# A minibinder interface with a MarR family regulator

The site on this target, a MarR family DNA-binding transcriptional regulator from Paenibacillus, mixes nonpolar side chains with arginines, glutamines and exposed backbone. A binder must cover the greasy patches without stranding the polar groups between them, since burying a polar group without a partner costs energy.

Target sequence: MQEQGLHASTEIEKWTRLAMRRWISEITGRLKHGLPIQQYYLLESLRANGTMRCSELADTLQITLPAVTNLANKLVAGGYAERAYNETDRRVVMVTITQKGLGALGELDEKAAELVAWFWQGLEPGETAELTRLLRKAVEYRTVVDRD

Starting 70-residue minibinder: SSFFDDFALLTRLAAALDDDDDEDLVDDILHNHFRRRGGGDPERRAREALRALEARDYDRAFDIISSRAR

The predicted pose of the binder on its target:
Amino acid sequence: MQEQGLHASTEIEKWTRLAMRRWISEITGRLKHGLPIQQYYLLESLRANGTMRCSELADTLQITLPAVTNLANKLVAGGYAERAYNETDRRVVMVTITQKGLGALGELDEKAAELVAWFWQGLEPGETAELTRLLRKAVEYRTVVDRD
Amino acid sequence: SSFFDDFALLTRLAAALDDDDDEDLVDDILHNHFRRRGGGDPERRAREALRALEARDYDRAFDIISSRAR
């Protein structure tokens, strides 16, 4: 029993690493056709939270404020985001997503769905459902255990 | 952090490194990761992780990112 459990754990690690390498290779190949990925992470934060200060974005994305400012400038230049200013203190720069930015996220959502479908294409629908259930179970258990 | 958090981070970094403008950003993300995680020497660990990512040695990059050691 314990020996079989250890062997299964070793097999899970082996296949997880192989899946990781294949996933990363596919992601990098497909992202060369869209916006740089960090710009999408910034846009997703804006979609999820609404208008945000650059300082809040830096904390959310776990990068420096100058790095956020650079990303935001590129998004504003491309029309994916726009600046807003606090009426009381115009030195506070806020960023909000535009309809073009929302459209770009929608296109990314579609590409992500296609990539996931392609990656798991060898599985039958019942197997995909079972995989989803097991992955969800693993992710949610780890979150609870890691709280303290 | 969990295995899945570190895997997600690795995916983010690999994707960012493929972009023309993002090597400095990858370095920034790695430094912040190691400073938050603790264990010391974030600049050395970030440099080692970046080298592994540039070499597309994702197993090594993952081991460095997930390590608690300096």

All structures and binding changes described here are computational predictions, not observations. Each round makes replacements in the current lead, initially the starting design, and is compared with it.

## Contacts from binder helices 1 and 2

Round 1 combines F7M and D19Q. Binder Phe7 rests against target Met20 and Trp23, while binder Asp19 touches target Pro36 and hydrogen-bonds to the Ile37 backbone. The pair is predicted to make the binder less sticky toward the target and is dropped. No reliable binding geometry emerges, and the losses of ring and charge cannot be separated.

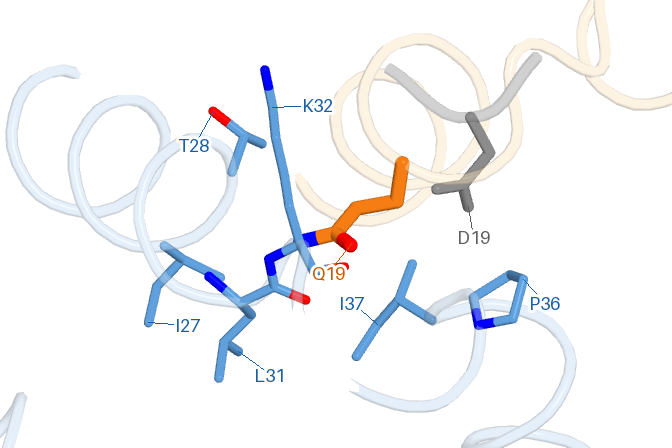
D19Q near target Thr28, Pro36 and Ile37; in close-ups, the old side chain is gray, the new one orange and target residues blue. Only one of the repeated predictions is pictured each time, with dashes for its possible hydrogen bonds; the text goes by what most predictions agree on, which may be fewer bonds.

Round 2 tests D28L in helix 2, where the aspartate hydrogen-bonds to both side chain and backbone of target Thr64. The modelled complex is much less stable, and the lead stands. The variant's placement is uncertain, but leucine cannot supply those hydrogen bonds, a likely cause.

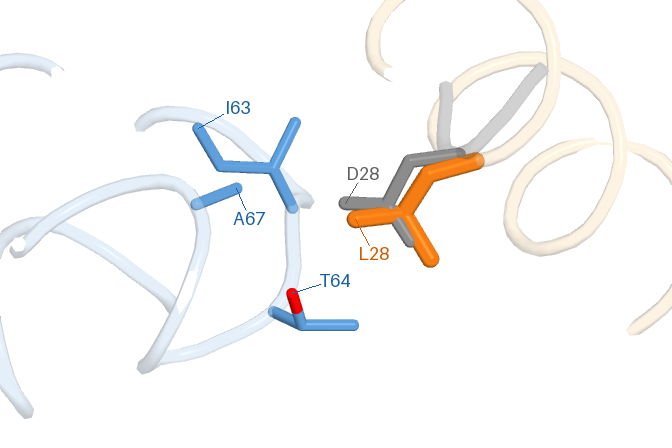
D28L, laid onto the earlier design's pose, beside target Ile63, Thr64 and Ala67.

Round 3 pairs A16R with Y58F. Binder Ala16 sits against target Gln38, and Tyr58, in helix 4, against target Ile24. Bearing both, the binder is predicted to bind far less strongly, and neither is kept. Arginine may crowd a space suited to alanine, although no dependable structure supports this.

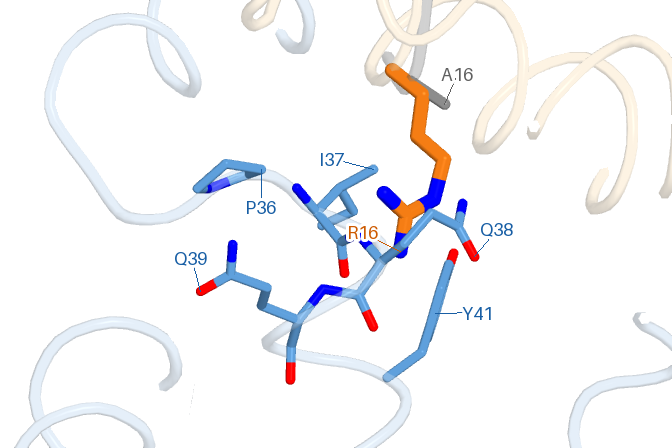
A16R, laid onto the earlier design's pose, near target Ile37, Gln38 and Tyr41.

Round 4 makes L10E, replacing a helix 1 leucine that lies against target Met20 and Ile24. Predicted affinity is far lower, so leucine stays. The model cannot place this variant with confidence; burying a carboxylate against nonpolar side chains is probably costly.

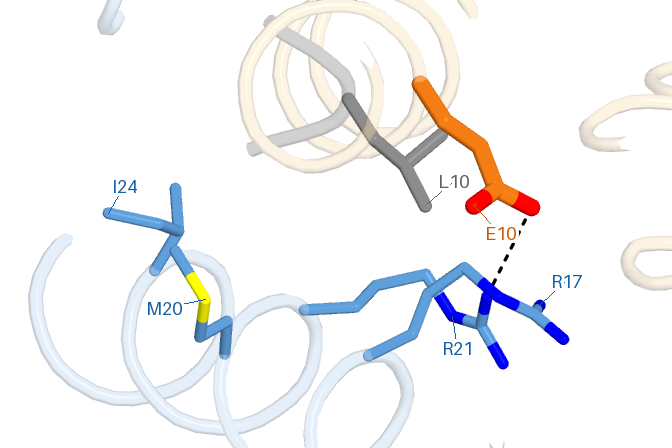
L10E with target Arg17, Met20, Arg21 and Ile24.

## Around target Gln38 and the neighbouring loops

Round 5 introduces L25I in helix 2, where leucine meets target Gln38, Ile63 and Leu71. The variant is expected to surpass the current lead in binding, and replaces it. Isoleucine touches the same residues, so the contacts do not explain the gain; its branching may simply fit better.

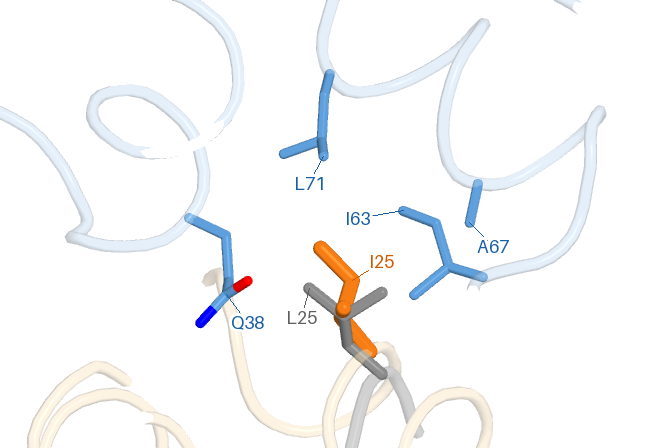
L25I among target Gln38, Ile63, Ala67 and Leu71.

Round 6 tests D19L alone, replacing the aspartate that touches target Pro36 and bonds to the Ile37 backbone. This renders the binder less sticky in the model and is not retained. Leu19 reaches target Thr28 and Leu31, and binder Asp20 takes over the old contacts. However, binder Ala16 leaves target Gln38, and binder Asp21 and Asp22 leave Pro36. In this background, the rearrangement may cost more than leucine adds.

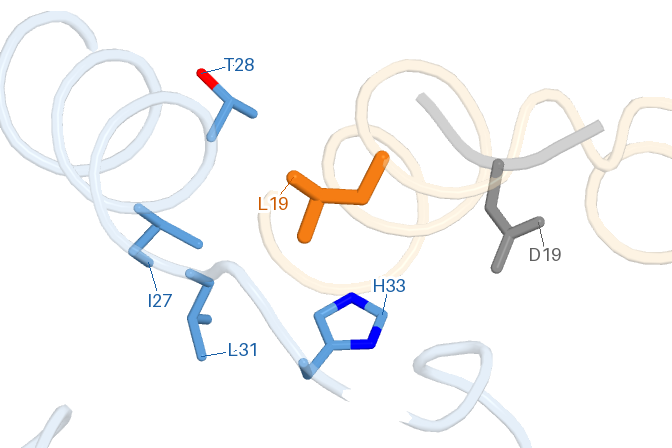
D19L near target Thr28, Leu31 and His33, with the old binder laid onto the new pose.

Round 7 combines D21E and N32T. Binder loop residue Asp21 touches target Pro36, and Asn32, in helix 2, lies against target Gln62 and hydrogen-bonds to its backbone. The predicted complex is more stable, and this variant becomes the current lead. Both new residues keep their neighbours, though Thr32 lacks the hydrogen bond and a few packing contacts lapse elsewhere. Binder Arg36 gains a salt bridge with target Asp59, which may account for the benefit, but neither replacement can be credited individually.

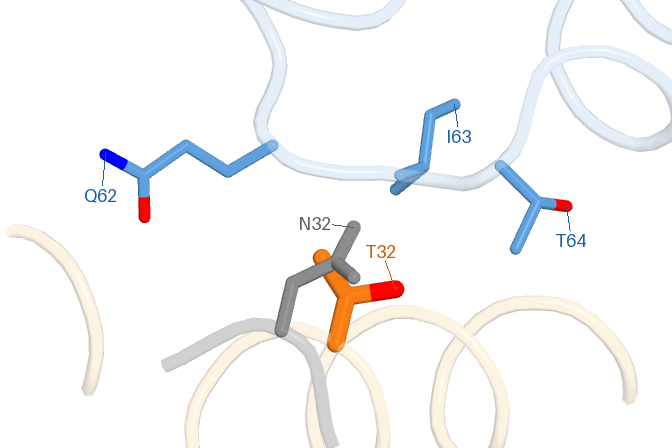
N32T beside target Gln62, Ile63 and Thr64.

## The Arg17 to Ile24 face and the binder's loops

Round 8 makes A14L and D63W. Binder Ala14 only grazes target Ile24, while Asp63, in helix 4, forms a salt bridge with target Arg17. The binder is predicted to bind less strongly, and the pair is discarded. Leu14 now contacts Ile24, but Trp63 finds no lasting partner, and binder Asp59 and Phe62 also lose Arg17. Releasing that arginine plausibly outweighs the added packing.

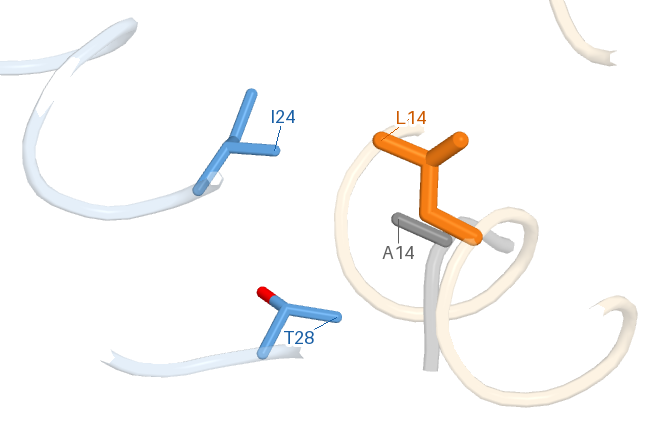
A14L beside target Ile24 and Thr28.

Round 9 pairs Y58F with F62L in helix 4. Tyr58 contacts target Ile24, and Phe62 covers target Arg17 and Met20. Computed affinity is similar, and the lead is unchanged. Phe58 still meets Ile24, and Leu62 keeps Met20, suggesting that nonpolar coverage matters more than the hydroxyl at 58 or the ring at 62. This also points toward Arg16 as the problem in round 3, without proving it.

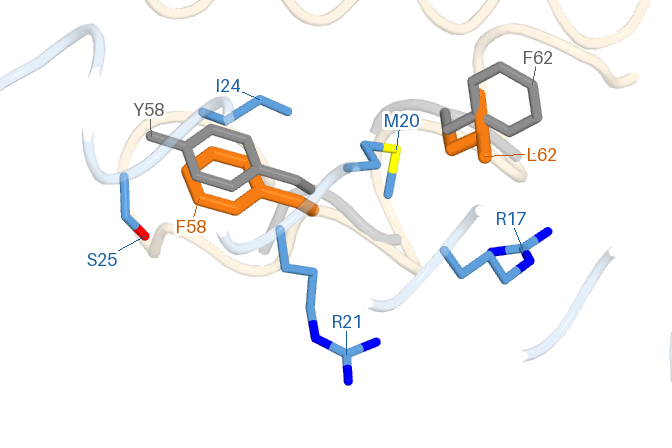
Y58F and F62L facing target Arg17, Met20, Arg21 and Ile24.

Round 10 combines D22I and R36K. Binder loop residue Asp22 touches target Pro36 and Gln38 and hydrogen-bonds to the Ile37 and Gln38 backbone; binder Arg36 pairs with target Asp59 and touches Gln62. The variant is expected to fall far short of the current lead and is set aside. Its binding geometry is unresolved. Isoleucine cannot accept those hydrogen bonds, and lysine has less reach than arginine, so either could be responsible.

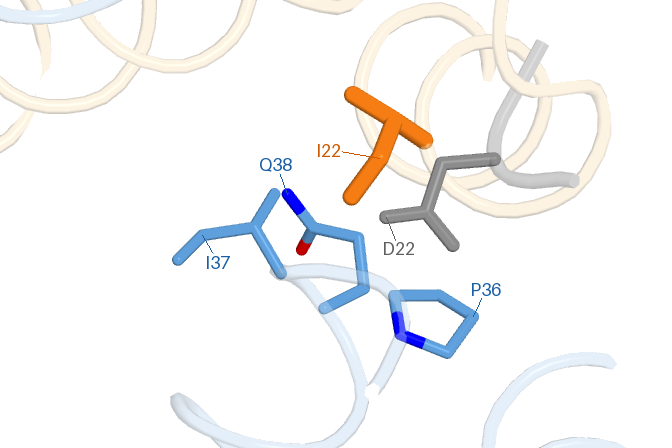
D22I, laid onto the earlier design's pose, near target Pro36, Ile37 and Gln38.

Round 11 tests F62P, replacing the helix 4 ring that covers target Arg17 and Met20. The binder is predicted to become much less sticky, so phenylalanine remains. Pro62 touches Met20 and Arg21, but contacts shift far away: binder Arg12 loses target Gln38 and Tyr41, and binder Ala16 loses Gln38. Proline, lacking a backbone NH, probably distorts the helix and changes how the binder sits.

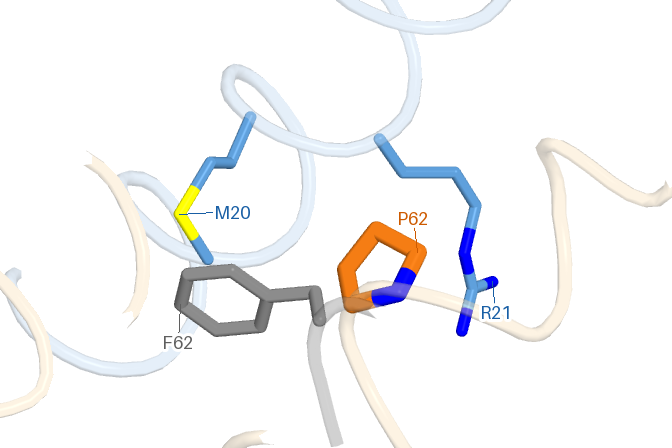
F62P near target Met20 and Arg21, with the old binder laid onto the new pose.

Round 12 makes A14T at the helix 1 position that brushes target Ile24. The modelled complex is about equally stable, and alanine is retained. Thr14 contacts target Ile24 and Thr28, and binder Phe4 gains target Ala138. Threonine's weaker helix preference may offset these additions.

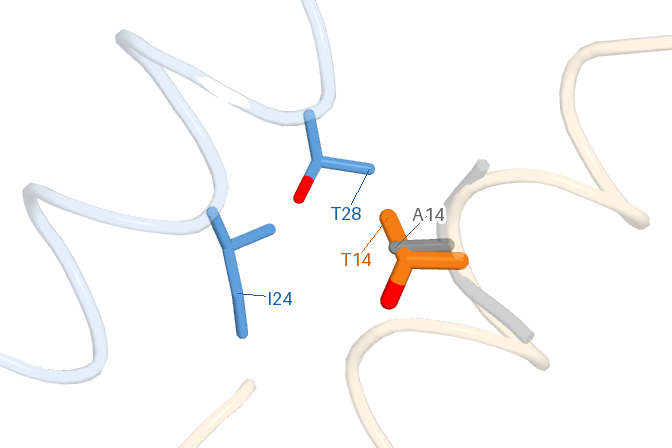
A14T beside target Ile24 and Thr28.

Round 13 pairs D59P with F62G. Binder Asp59 forms salt bridges with target Arg17 and Arg21, and binder Phe62 lies against target Arg17 and Met20. With these replacements, predicted binding is far weaker, and both are dropped. Pro59 merely touches Arg21, Gly62 makes no persistent contact, and binder Asp63 loses Arg17. Lost charge pairing, lost packing and two poor helix formers probably all contribute.

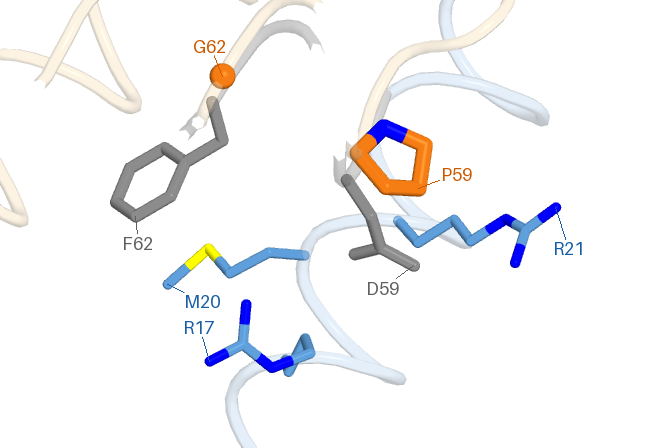
D59P and F62G opposite target Arg17, Met20 and Arg21.

Round 14 tests R68A in the binder's tail, where arginine has no steady partner on the target. Predicted affinity is similar, and the lead stays. Alanine makes no regular contact either, consistent with a position outside the interface.

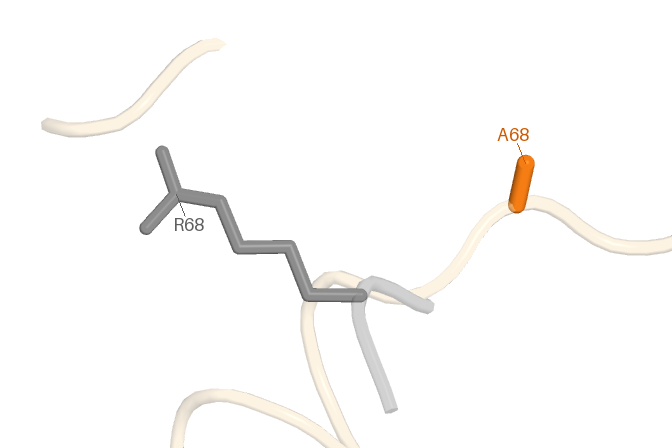
R68A, with the old binder laid onto the new pose and no target residue close enough to draw.

## The end of binder helix 1, and helix 4

Round 15 combines D19L with V26A. Binder Asp19 contacts target Pro36 and the Ile37 backbone, while Val26, in helix 2, has no consistent target contact. The variant is expected to outbind the current lead, and succeeds it. Leu19 nestles against target Thr28, His33 and Ile37. Binder Asp20 picks up target Pro36 as binder Glu21 and Asp22 release it, and binder Arg12 adds a backbone hydrogen bond to target Gln38. The contrast with round 6 suggests that leucine depends on context: V26A, the round 7 replacements or both may let it settle differently.

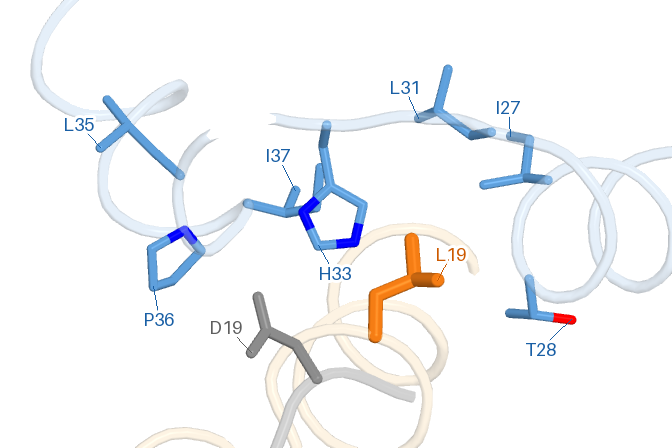
D19L among target Thr28, Leu31, His33 and Ile37.

Round 16 introduces A15T, where the binder's alanine touches target Ile37. In the model this makes the binder stickier, and it is carried forward. Thr15 keeps Ile37 and adds a hydrogen bond to target Gln38. With both a methyl and a hydroxyl, threonine appears well matched to these neighbours.

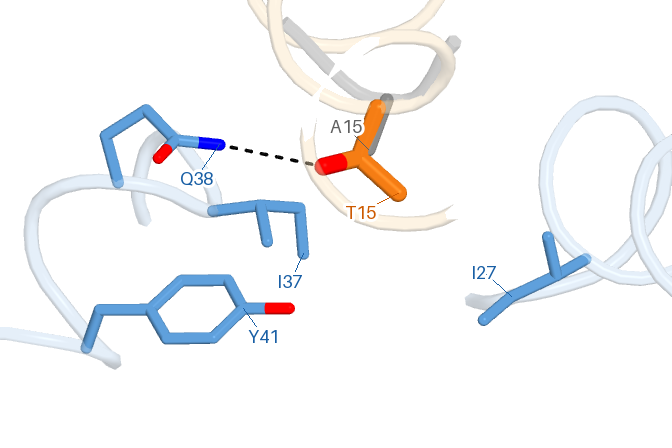
A15T near target Ile27, Ile37, Gln38 and Tyr41.

Round 17 pairs Y58I with D59E. Binder Tyr58 rests against target Ile24, and binder Asp59 pairs with target Arg17 and Arg21. The computed complex is much less stable, and the lead holds. Ile58 touches Arg21 and Ile24, while Glu59 touches Arg21 but forms neither salt bridge. Keeping the charge seems insufficient without the right geometry, although the loss of the ring at 58 may share responsibility.

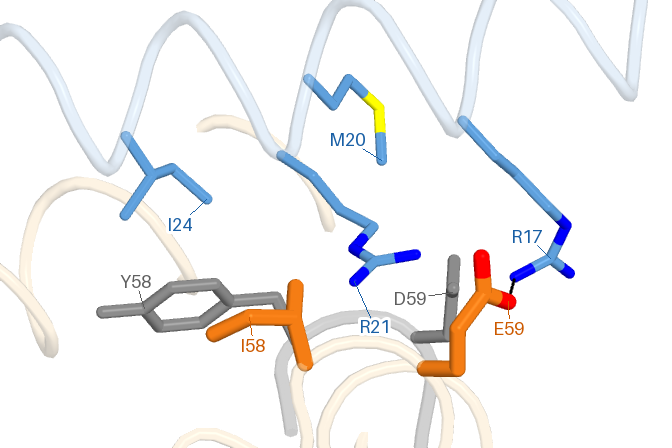
Y58I and D59E facing target Arg17, Met20, Arg21 and Ile24.

## The interface as a whole

The best design comes from round 16 and carries A15T, D19L, D21E, L25I, V26A and N32T. It is predicted to bind far better than the starting design, with a confidently modelled interface.

Final sequence: SSFFDDFALLTRLATALDLDEDEDIADDILHTHFRRRGGGDPERRAREALRALEARDYDRAFDIISSRAR

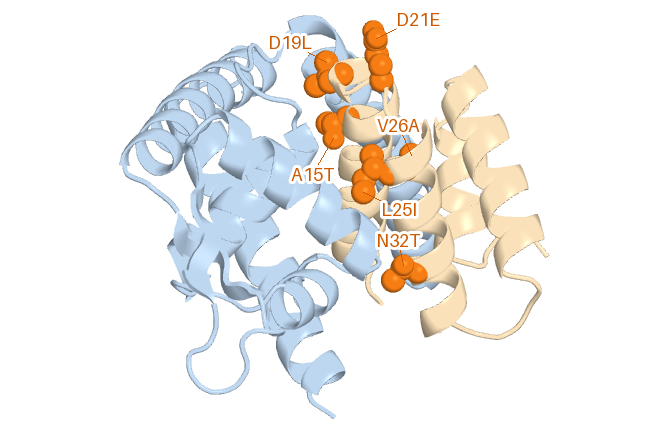
The final complex, with the target pale blue, the binder pale orange and side chains that differ from the start as orange spheres.

The predictions favor nonpolar cover over target Met20, Trp23 and Ile24, supplied by binder Phe7, Leu10, Tyr58 and Phe62; phenylalanine at 58 and leucine at 62 are tolerated together. Around target Ile37 and Gln38, they favor binder Thr15, Ile25 and probably a small residue at 16, with Leu19 suitable in the final context.

The favored polar contacts look more specific. Binder Asp28 bonds to target Thr64, binder Asp59 and Asp63 engage the target's Arg17 and Arg21 patch, and binder Arg36 pairs with target Asp59. Binder Arg12 bonds to target Gln38, and a binder aspartate, here Asp20, meets the Ile37 and Gln38 backbone. The predictions argue against a carboxylate at binder position 10, proline or glycine in this stretch of helix 4, and trading well-placed polar partners for hydrophobic bulk.